Engineer: A phenylalanine on a target loop lies between two helices of this 76-residue minibinder. The target is an S1 motif domain-containing protein from Streptomycetaceae, possibly just one domain of it.

Target sequence: MGGLPEHPELWAFLEALARGEALSGTVAAIERFGVFVALDHGPAHPLFPGVGFITYPELAWQRFVKASGVVQVGQRVTCEFLQFDTGNLEARLSLRAMQPDPFQEFADRAAVGRNCAAR

Starting binder: QSYKELSDKKLKQLINEYKKFLQFIEDNYYDELSDEKRKILDDVKKAVKENKDDDDYIFQTLVDKIFAFQEFLYLQ

In silico complex, binder last:
Amino acid sequence: MGGLPEHPELWAFLEALARGEALSGTVAAIERFGVFVALDHGPAHPLFPGVGFITYPELAWQRFVKASGVVQVGQRVTCEFLQFDTGNLEARLSLRAMQPDPFQEFADRAAVGRNCAAR
Amino acid sequence: QSYKELSDKKLKQLINEYKKFLQFIEDNYYDELSDEKRKILDDVKKAVKENKDDDDYIFQTLVDKIFAFQEFLYLQ
């Protein structure tokens, strides 16, 4: 991807993001492999319809058949920033991280010695 | 580079990421899994091997099965 290092403004924007911070945007496209999000701030992506990208496991804690049943193009979303994917010049996002973690209670109970098995 | 070519490359990247996640579960937690979850890992390996040339099928199979292992996403 020879063209991606040629986008210094986008690179600088992504480098400045803190892991775990909340980012807001609009669902720009639903693809067979994930969801692109056009972030409210920062430069546009040179090739994809949004700088933000949500993999299907990061859309929801509950299993779903199709991403279009979880989000819709044009929908406003707030997501957690996971990491800068330097290879694709994109922000990896999690929508489900903004929801209560159904496994947090299990992890808390395991820490105090109750219900320790993850079987 | 066209959008289609980049999308196909991204699909392959995600397939590899999901394979690595499931392999991590097997390498570190197999003995702690229920028989049902062990069978899921075994079935995914078989499905991936038998359908090497169908990335869309492989991707959907991997995504479907990752939801069986969501508790491990935080334990790494």

Analyst: That residue is target F33, touched by binder S7, K10 and L14 on helix 1 and F59 on helix 3. All structures and binding outcomes here are computed, not measured.

Engineer: How does binding shift, if at all, with K10→A + Y18→I + L73→Y + Y74→L in the binder?

Analyst: Predicted binding shifts sharply downward. K10 lies against target F33, F36, F48 and F53 and forms a salt bridge with E90, whereas alanine keeps only F33. I18 loses target P57, while on helix 3, Y73 meets target W61 and R96 and L74 meets A107. Losing the lysine is a plausible cause, but it isn't isolated.

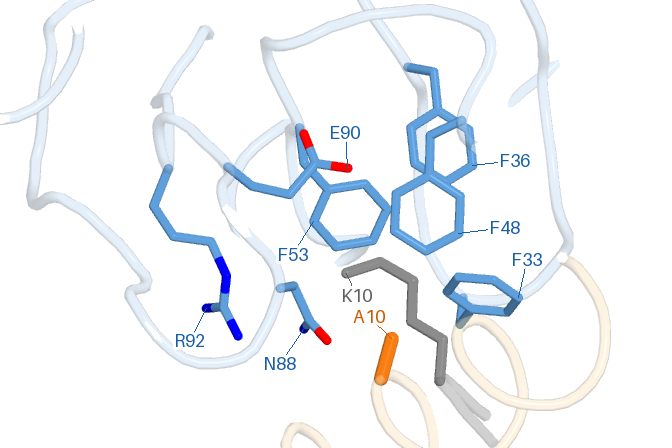
K10→A, with the old side chain gray, the new one orange, and target residues including F33, F53 and E90 blue. Here and below, any dashes link polar atoms that lie close in one sampled model; the text follows the consensus of the predictions, so the two can differ.

Engineer: Characterise the outcome of K10→Q + Q13→L.

Analyst: Severely impaired binding is predicted, with no reliable placement of the binder. Glutamine lacks the charge that pairs with target E90, and leucine cannot make Q13's hydrogen bonds to target D85 and N88. Either loss could matter.

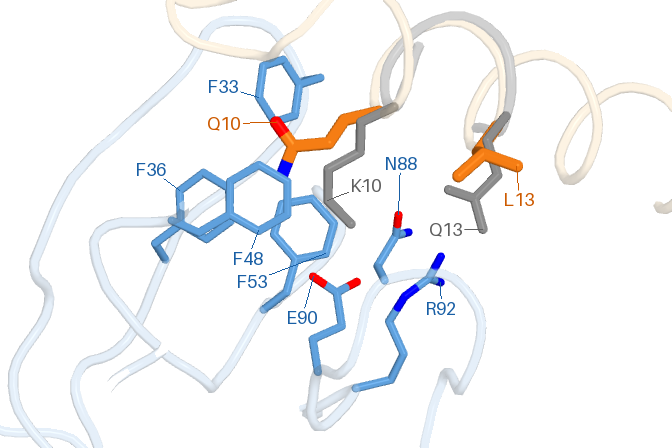
K10→Q + Q13→L laid onto the earlier pose, near target F33, N88 and E90.

Engineer: Evaluate the effect of K10→N alone on affinity.

Analyst: Modelled affinity decreases. Asparagine touches target F33 and hydrogen-bonds to N88, but loses E90 and the other aromatic rings. This suggests a short, neutral side chain cannot replace lysine's long stem and charged tip.

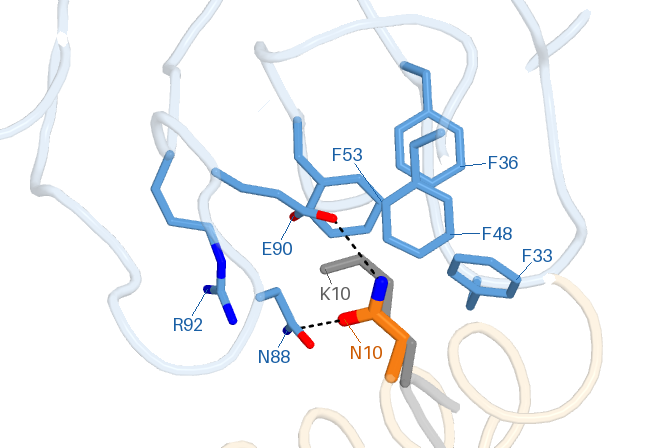
K10→N beside target F33, N88 and E90.

Engineer: Is D64→E + F67→I enhancing, neutral or detrimental?

Analyst: Detrimental, by prediction. On helix 3, F67 rests against the target loop of Q62, R63 and F64, which the smaller isoleucine only grazes. E64 loses a marginal contact with target R63, and binder Q70 loses its hydrogen bond to target W61. The missing ring may be the main cost.

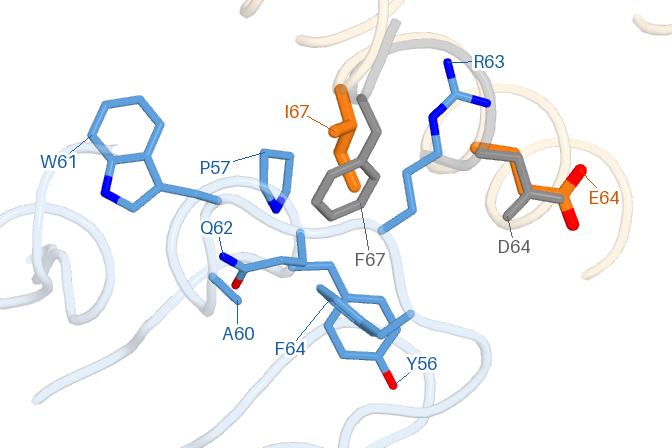
D64→E + F67→I beside target Q62, R63 and F64.

Engineer: Where does F59→Y + F67→K stand against the best design so far?

Analyst: It is predicted to fall behind the start, which still leads. Y59 adds a hydrogen bond to the backbone of target F33, and K67 makes one to that of target A60. Neither seems to repay the lost packing of F67.

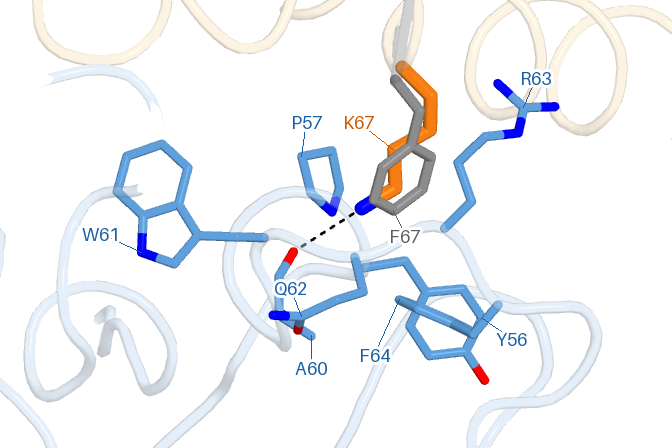
F67→K near target A60, Q62, R63 and F64.

Engineer: Does binding shift with E17→W?

Analyst: It shifts downward in the prediction. E17 on helix 1 forms a salt bridge with target R92, while tryptophan finds no lasting partner. Binder Q13 also loses target D85. Despite new helix 3 contacts with target P57, charge pairing appears more useful here than bulk.

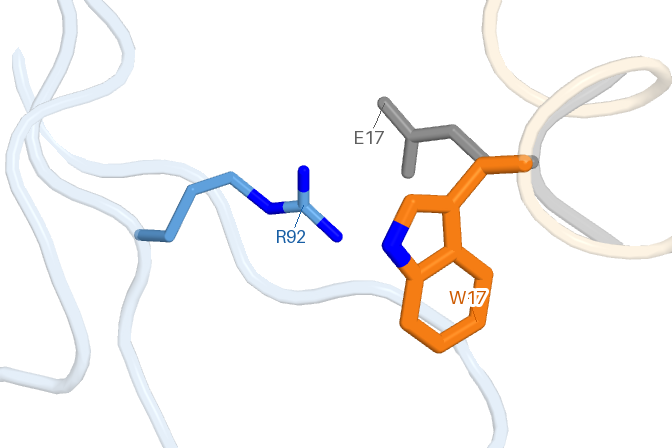
E17→W beside target R92.

Engineer: How would you characterise K10→R?

Analyst: Improved binding is predicted, making this the best design so far. Arginine keeps the salt bridge to target E90 and lies against F33, F53 and N88. Its broad, flat charged group may suit this mixed aromatic and acidic patch, despite the like charge of target R92 nearby.

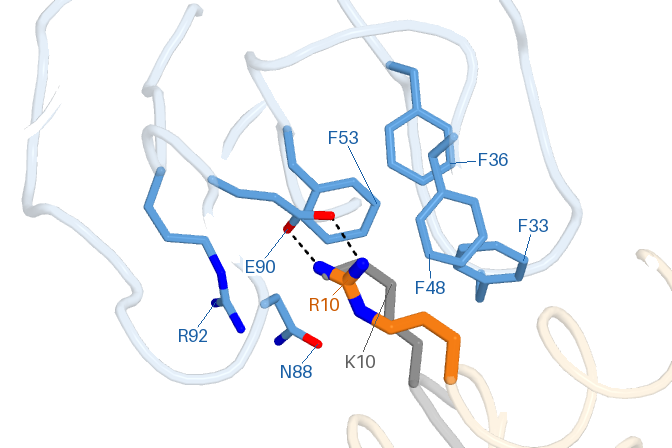
K10→R among target F33, F53, N88, E90 and R92.

Engineer: What does L6→I + D8→V + L11→Y + Q70→V do to affinity?

Analyst: Expected affinity drops steeply, and no dependable pose emerges. Valine can reproduce neither D8's salt bridge with target R32 nor Q70's hydrogen bond to the target W61 backbone. L6 normally meets target L47 and F48, and L11 skims R32 and F33. No single change can be blamed.

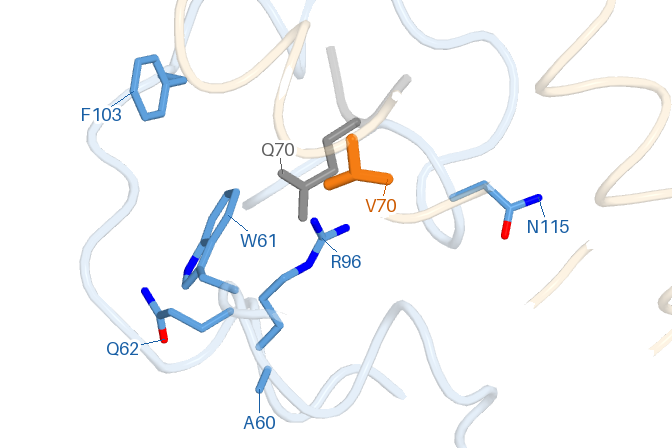
Q70→V near target W61, R96 and F103.

Engineer: Classify the effect of F72→Y + Y74→K.

Analyst: Enhancing, as modelled, and both changes carry forward. Near the end of helix 3, Y72 reaches target F106, where F72 had no stable contact. K74 trades tyrosine's contacts with target W61, R96 and D101 for a salt bridge to D101. Binder E71 and L75 also meet F106, so packing, charge or both may help.

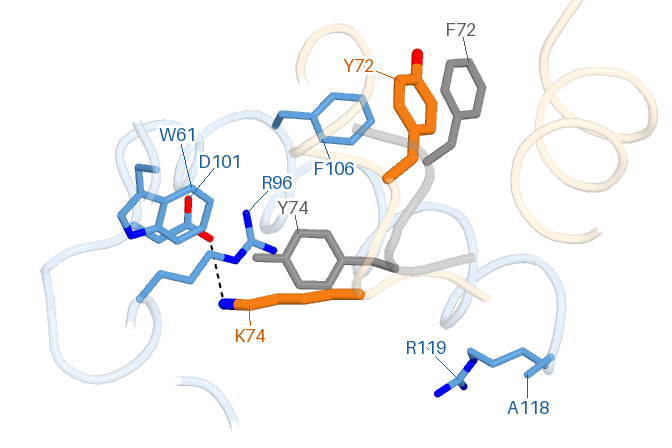
F72→Y + Y74→K near target W61, D101 and F106.

Engineer: Where does the Y3→F + I66→K variant stand?

Analyst: Behind the best design so far in predicted binding. Removing Y3's hydroxyl, early in helix 1, removes its hydrogen bond to target E31, and its F48 contact goes too. K66 still meets target P57 but brings a charge to a nonpolar contact. Either could hurt.

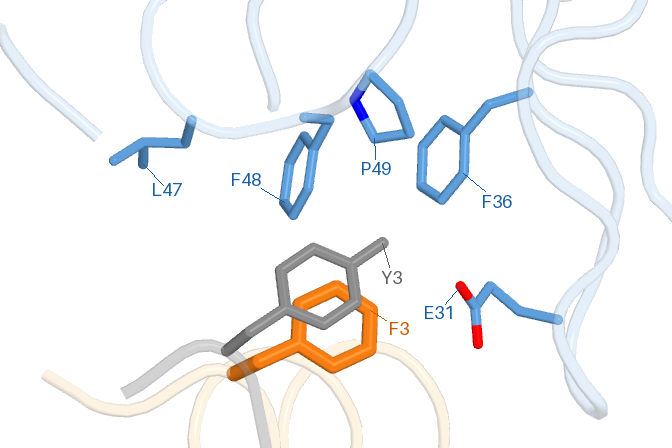
Y3→F beside target E31, F48 and P49.

Engineer: Which way, if any, does K4→E + F59→H + A68→D + Q70→L move binding?

Analyst: Upward, by prediction, giving a new best design so far. D68 turns a glancing contact with target R63 into a salt bridge. L70 gives up glutamine's hydrogen bond but rests against target W61 and R96. H59 keeps target F33 and Y56, and position 4 stays off the interface. The gain belongs to the set, and comes although Y72 loses target F106 and K74 loses its bridge to D101.

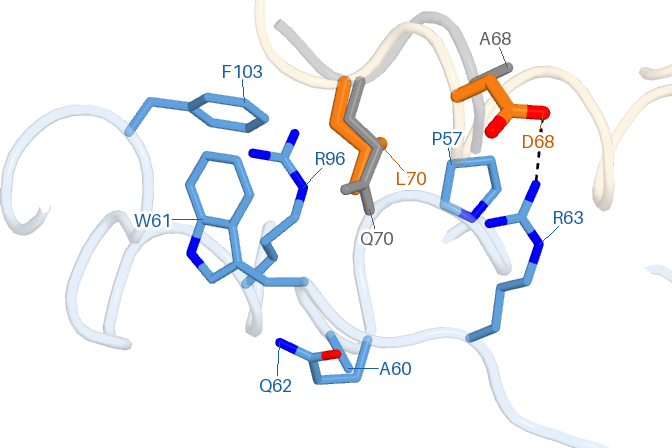
A68→D + Q70→L near target W61, R63 and R96.

Engineer: Describe the binding outcome of D42→E.

Analyst: Computed binding is essentially unchanged, so D42 stays. It sits on helix 2, where neither acid has a steady target contact.

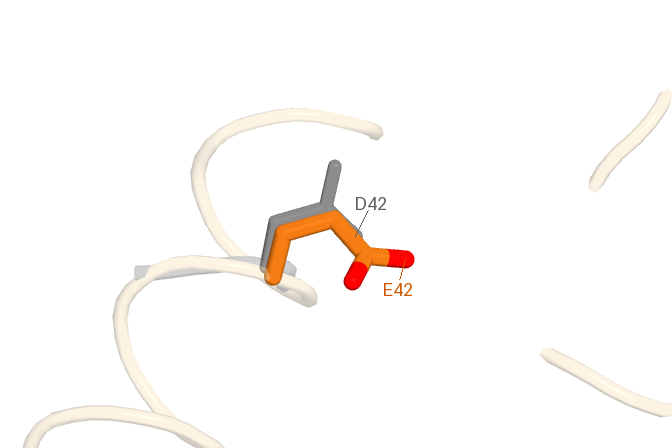
D42→E, with no target residue close enough to draw.

Engineer: Evaluate D8→K + L14→R for affinity.

Analyst: No discernible effect is predicted, and neither is kept. K8 loses the salt bridge to target R32. R14 retains leucine's contacts with target F33 and F53 and adds T55, but approaches the positive R92. Binder K74 regains target D101, so gains and losses may cancel.

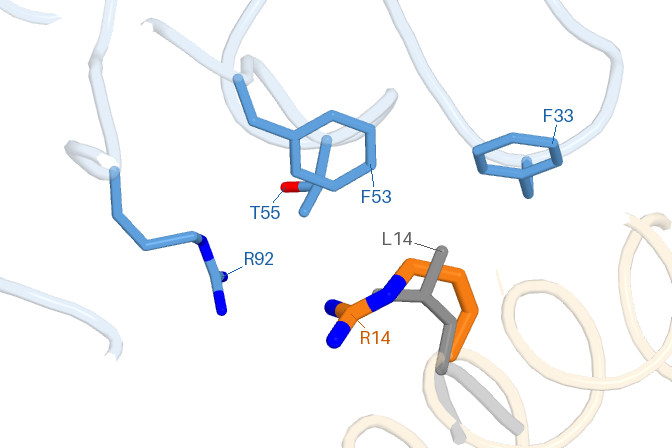
L14→R among target F33, F53, T55 and R92.

Engineer: How do you classify Y3→T + S7→V + L70→F + L73→Q?

Analyst: Strongly detrimental in the prediction, and the pose shifts. T3 loses target E31, F48 and P49, while F70 loses target W61 and R96. V7 still touches target F33, and Q73 gains a backbone hydrogen bond with W61, but binder F67 sheds much of its packing. Both helices are disturbed, so the cause is unresolved.

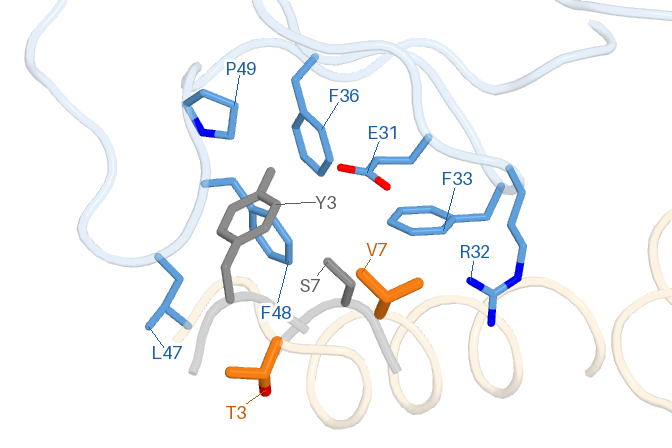
Y3→T + S7→V near target E31, F33, F48 and P49.

Engineer: Where does D64→Y stand against the best design so far?

Analyst: About level in modelled binding, so D64 stays. Tyrosine keeps the backbone hydrogen bond to target R63 and replaces the salt bridge with packing against that arginine, apparently an even trade.

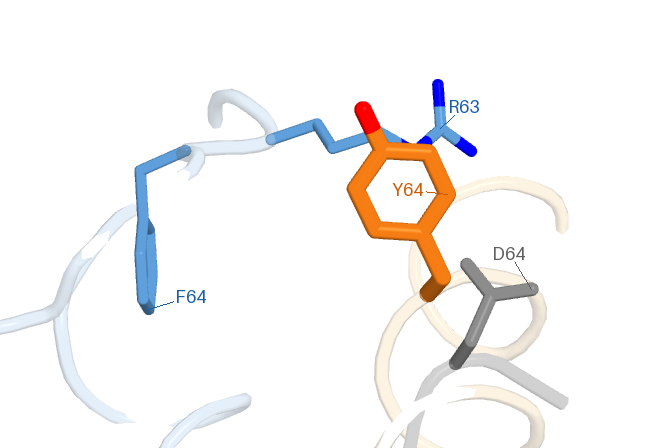
D64→Y beside target R63 and F64.

Engineer: How does binding respond to R10→S?

Analyst: It is predicted to shift downward. R10 touches target F33, F48 and N88 and pairs with E90. With serine the binder repositions, and this residue meets target T55 and P57 instead. That suggests the long, positive side chain helps hold helix 1 in place.

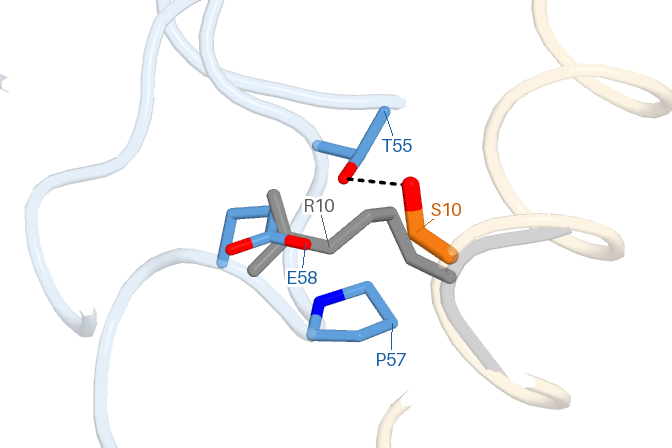
R10→S near target T55, P57 and E58, with the old binder laid onto the new pose.

Engineer: Characterise R10→Y + D56→E + I66→V + L73→I.

Analyst: Greatly impaired binding is expected. Y10 fits among target F33, F36, F48 and F53, but offers E90 a hydrogen bond in place of a salt bridge. E56 keeps target R32, V66 keeps P57, and I73 loses only faint contacts. Binder H59 also loses target Y56. Packing probably cannot replace the charge at position 10, though the other changes may contribute.

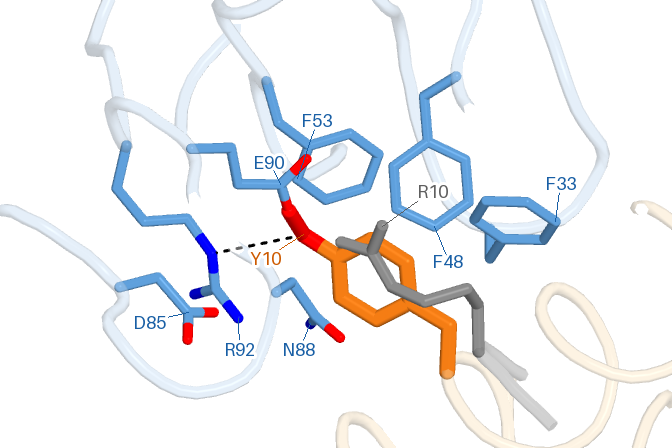
R10→Y among target F33, F48, F53 and E90.

Engineer: What is the effect of R10→A + L14→R on affinity?

Analyst: Computed affinity decreases greatly, and the binder moves. A10 sits by target T55 and P57, with no bridge to E90. R14 leaves target F33 and F53 for P57 and W61, near the like-charged R96. Since L14→R is tolerated alongside D8→K, losing R10 is the likelier cause.

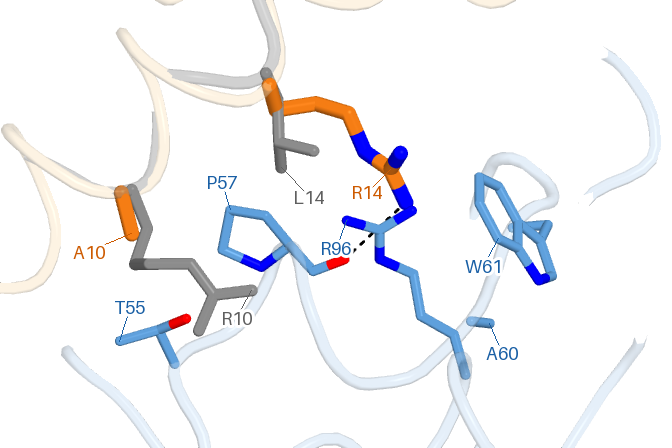
R10→A + L14→R near target T55, P57, W61 and R96, with the old binder laid onto the new pose.

Engineer: Which design is best overall?

Analyst: The one carrying K4→E + K10→R + F59→H + A68→D + Q70→L + F72→Y + Y74→K. It is predicted to bind far better than the start, with a confidently modelled interface.

Final binder: QSYEELSDKRLKQLINEYKKFLQFIEDNYYDELSDEKRKILDDVKKAVKENKDDDDYIHQTLVDKIFDFLEYLKLQ

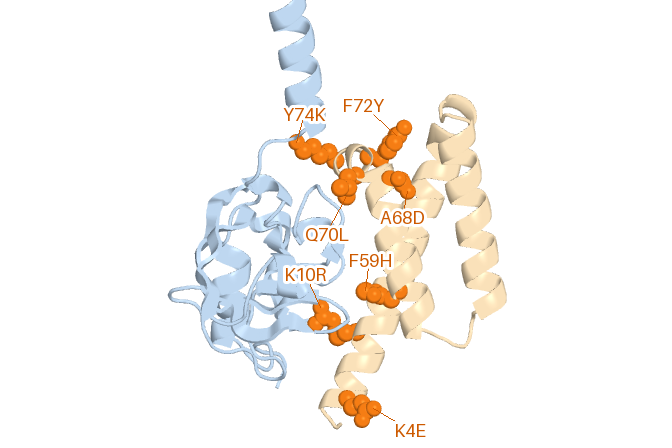
The final complex, with the target pale blue, the binder pale orange and side chains that differ from the start as orange spheres.

Engineer: What does this target want from a binder?

Analyst: Most clearly, the predictions favor a long, positive side chain at binder position 10, arginine over lysine, lying against target F33 and pairing with E90. Helix 1 also does better with glutamate than tryptophan at 17, facing target R92. Y3 against target E31 and F48 looks useful too, though that evidence comes from combined changes.

On helix 3, with the same caveat, they favor phenylalanine at 67 against the target loop from W61 to F64, an acid at 68 for target R63, and leucine at 70 against target W61. Position 64 accepts aspartate or tyrosine, and 42 either acid.

They argue against any of the neutral replacements seen at 10, however well they pack, against trading E17's charge for bulk, and, less certainly, against removing the aromatic rings at 3 and 67.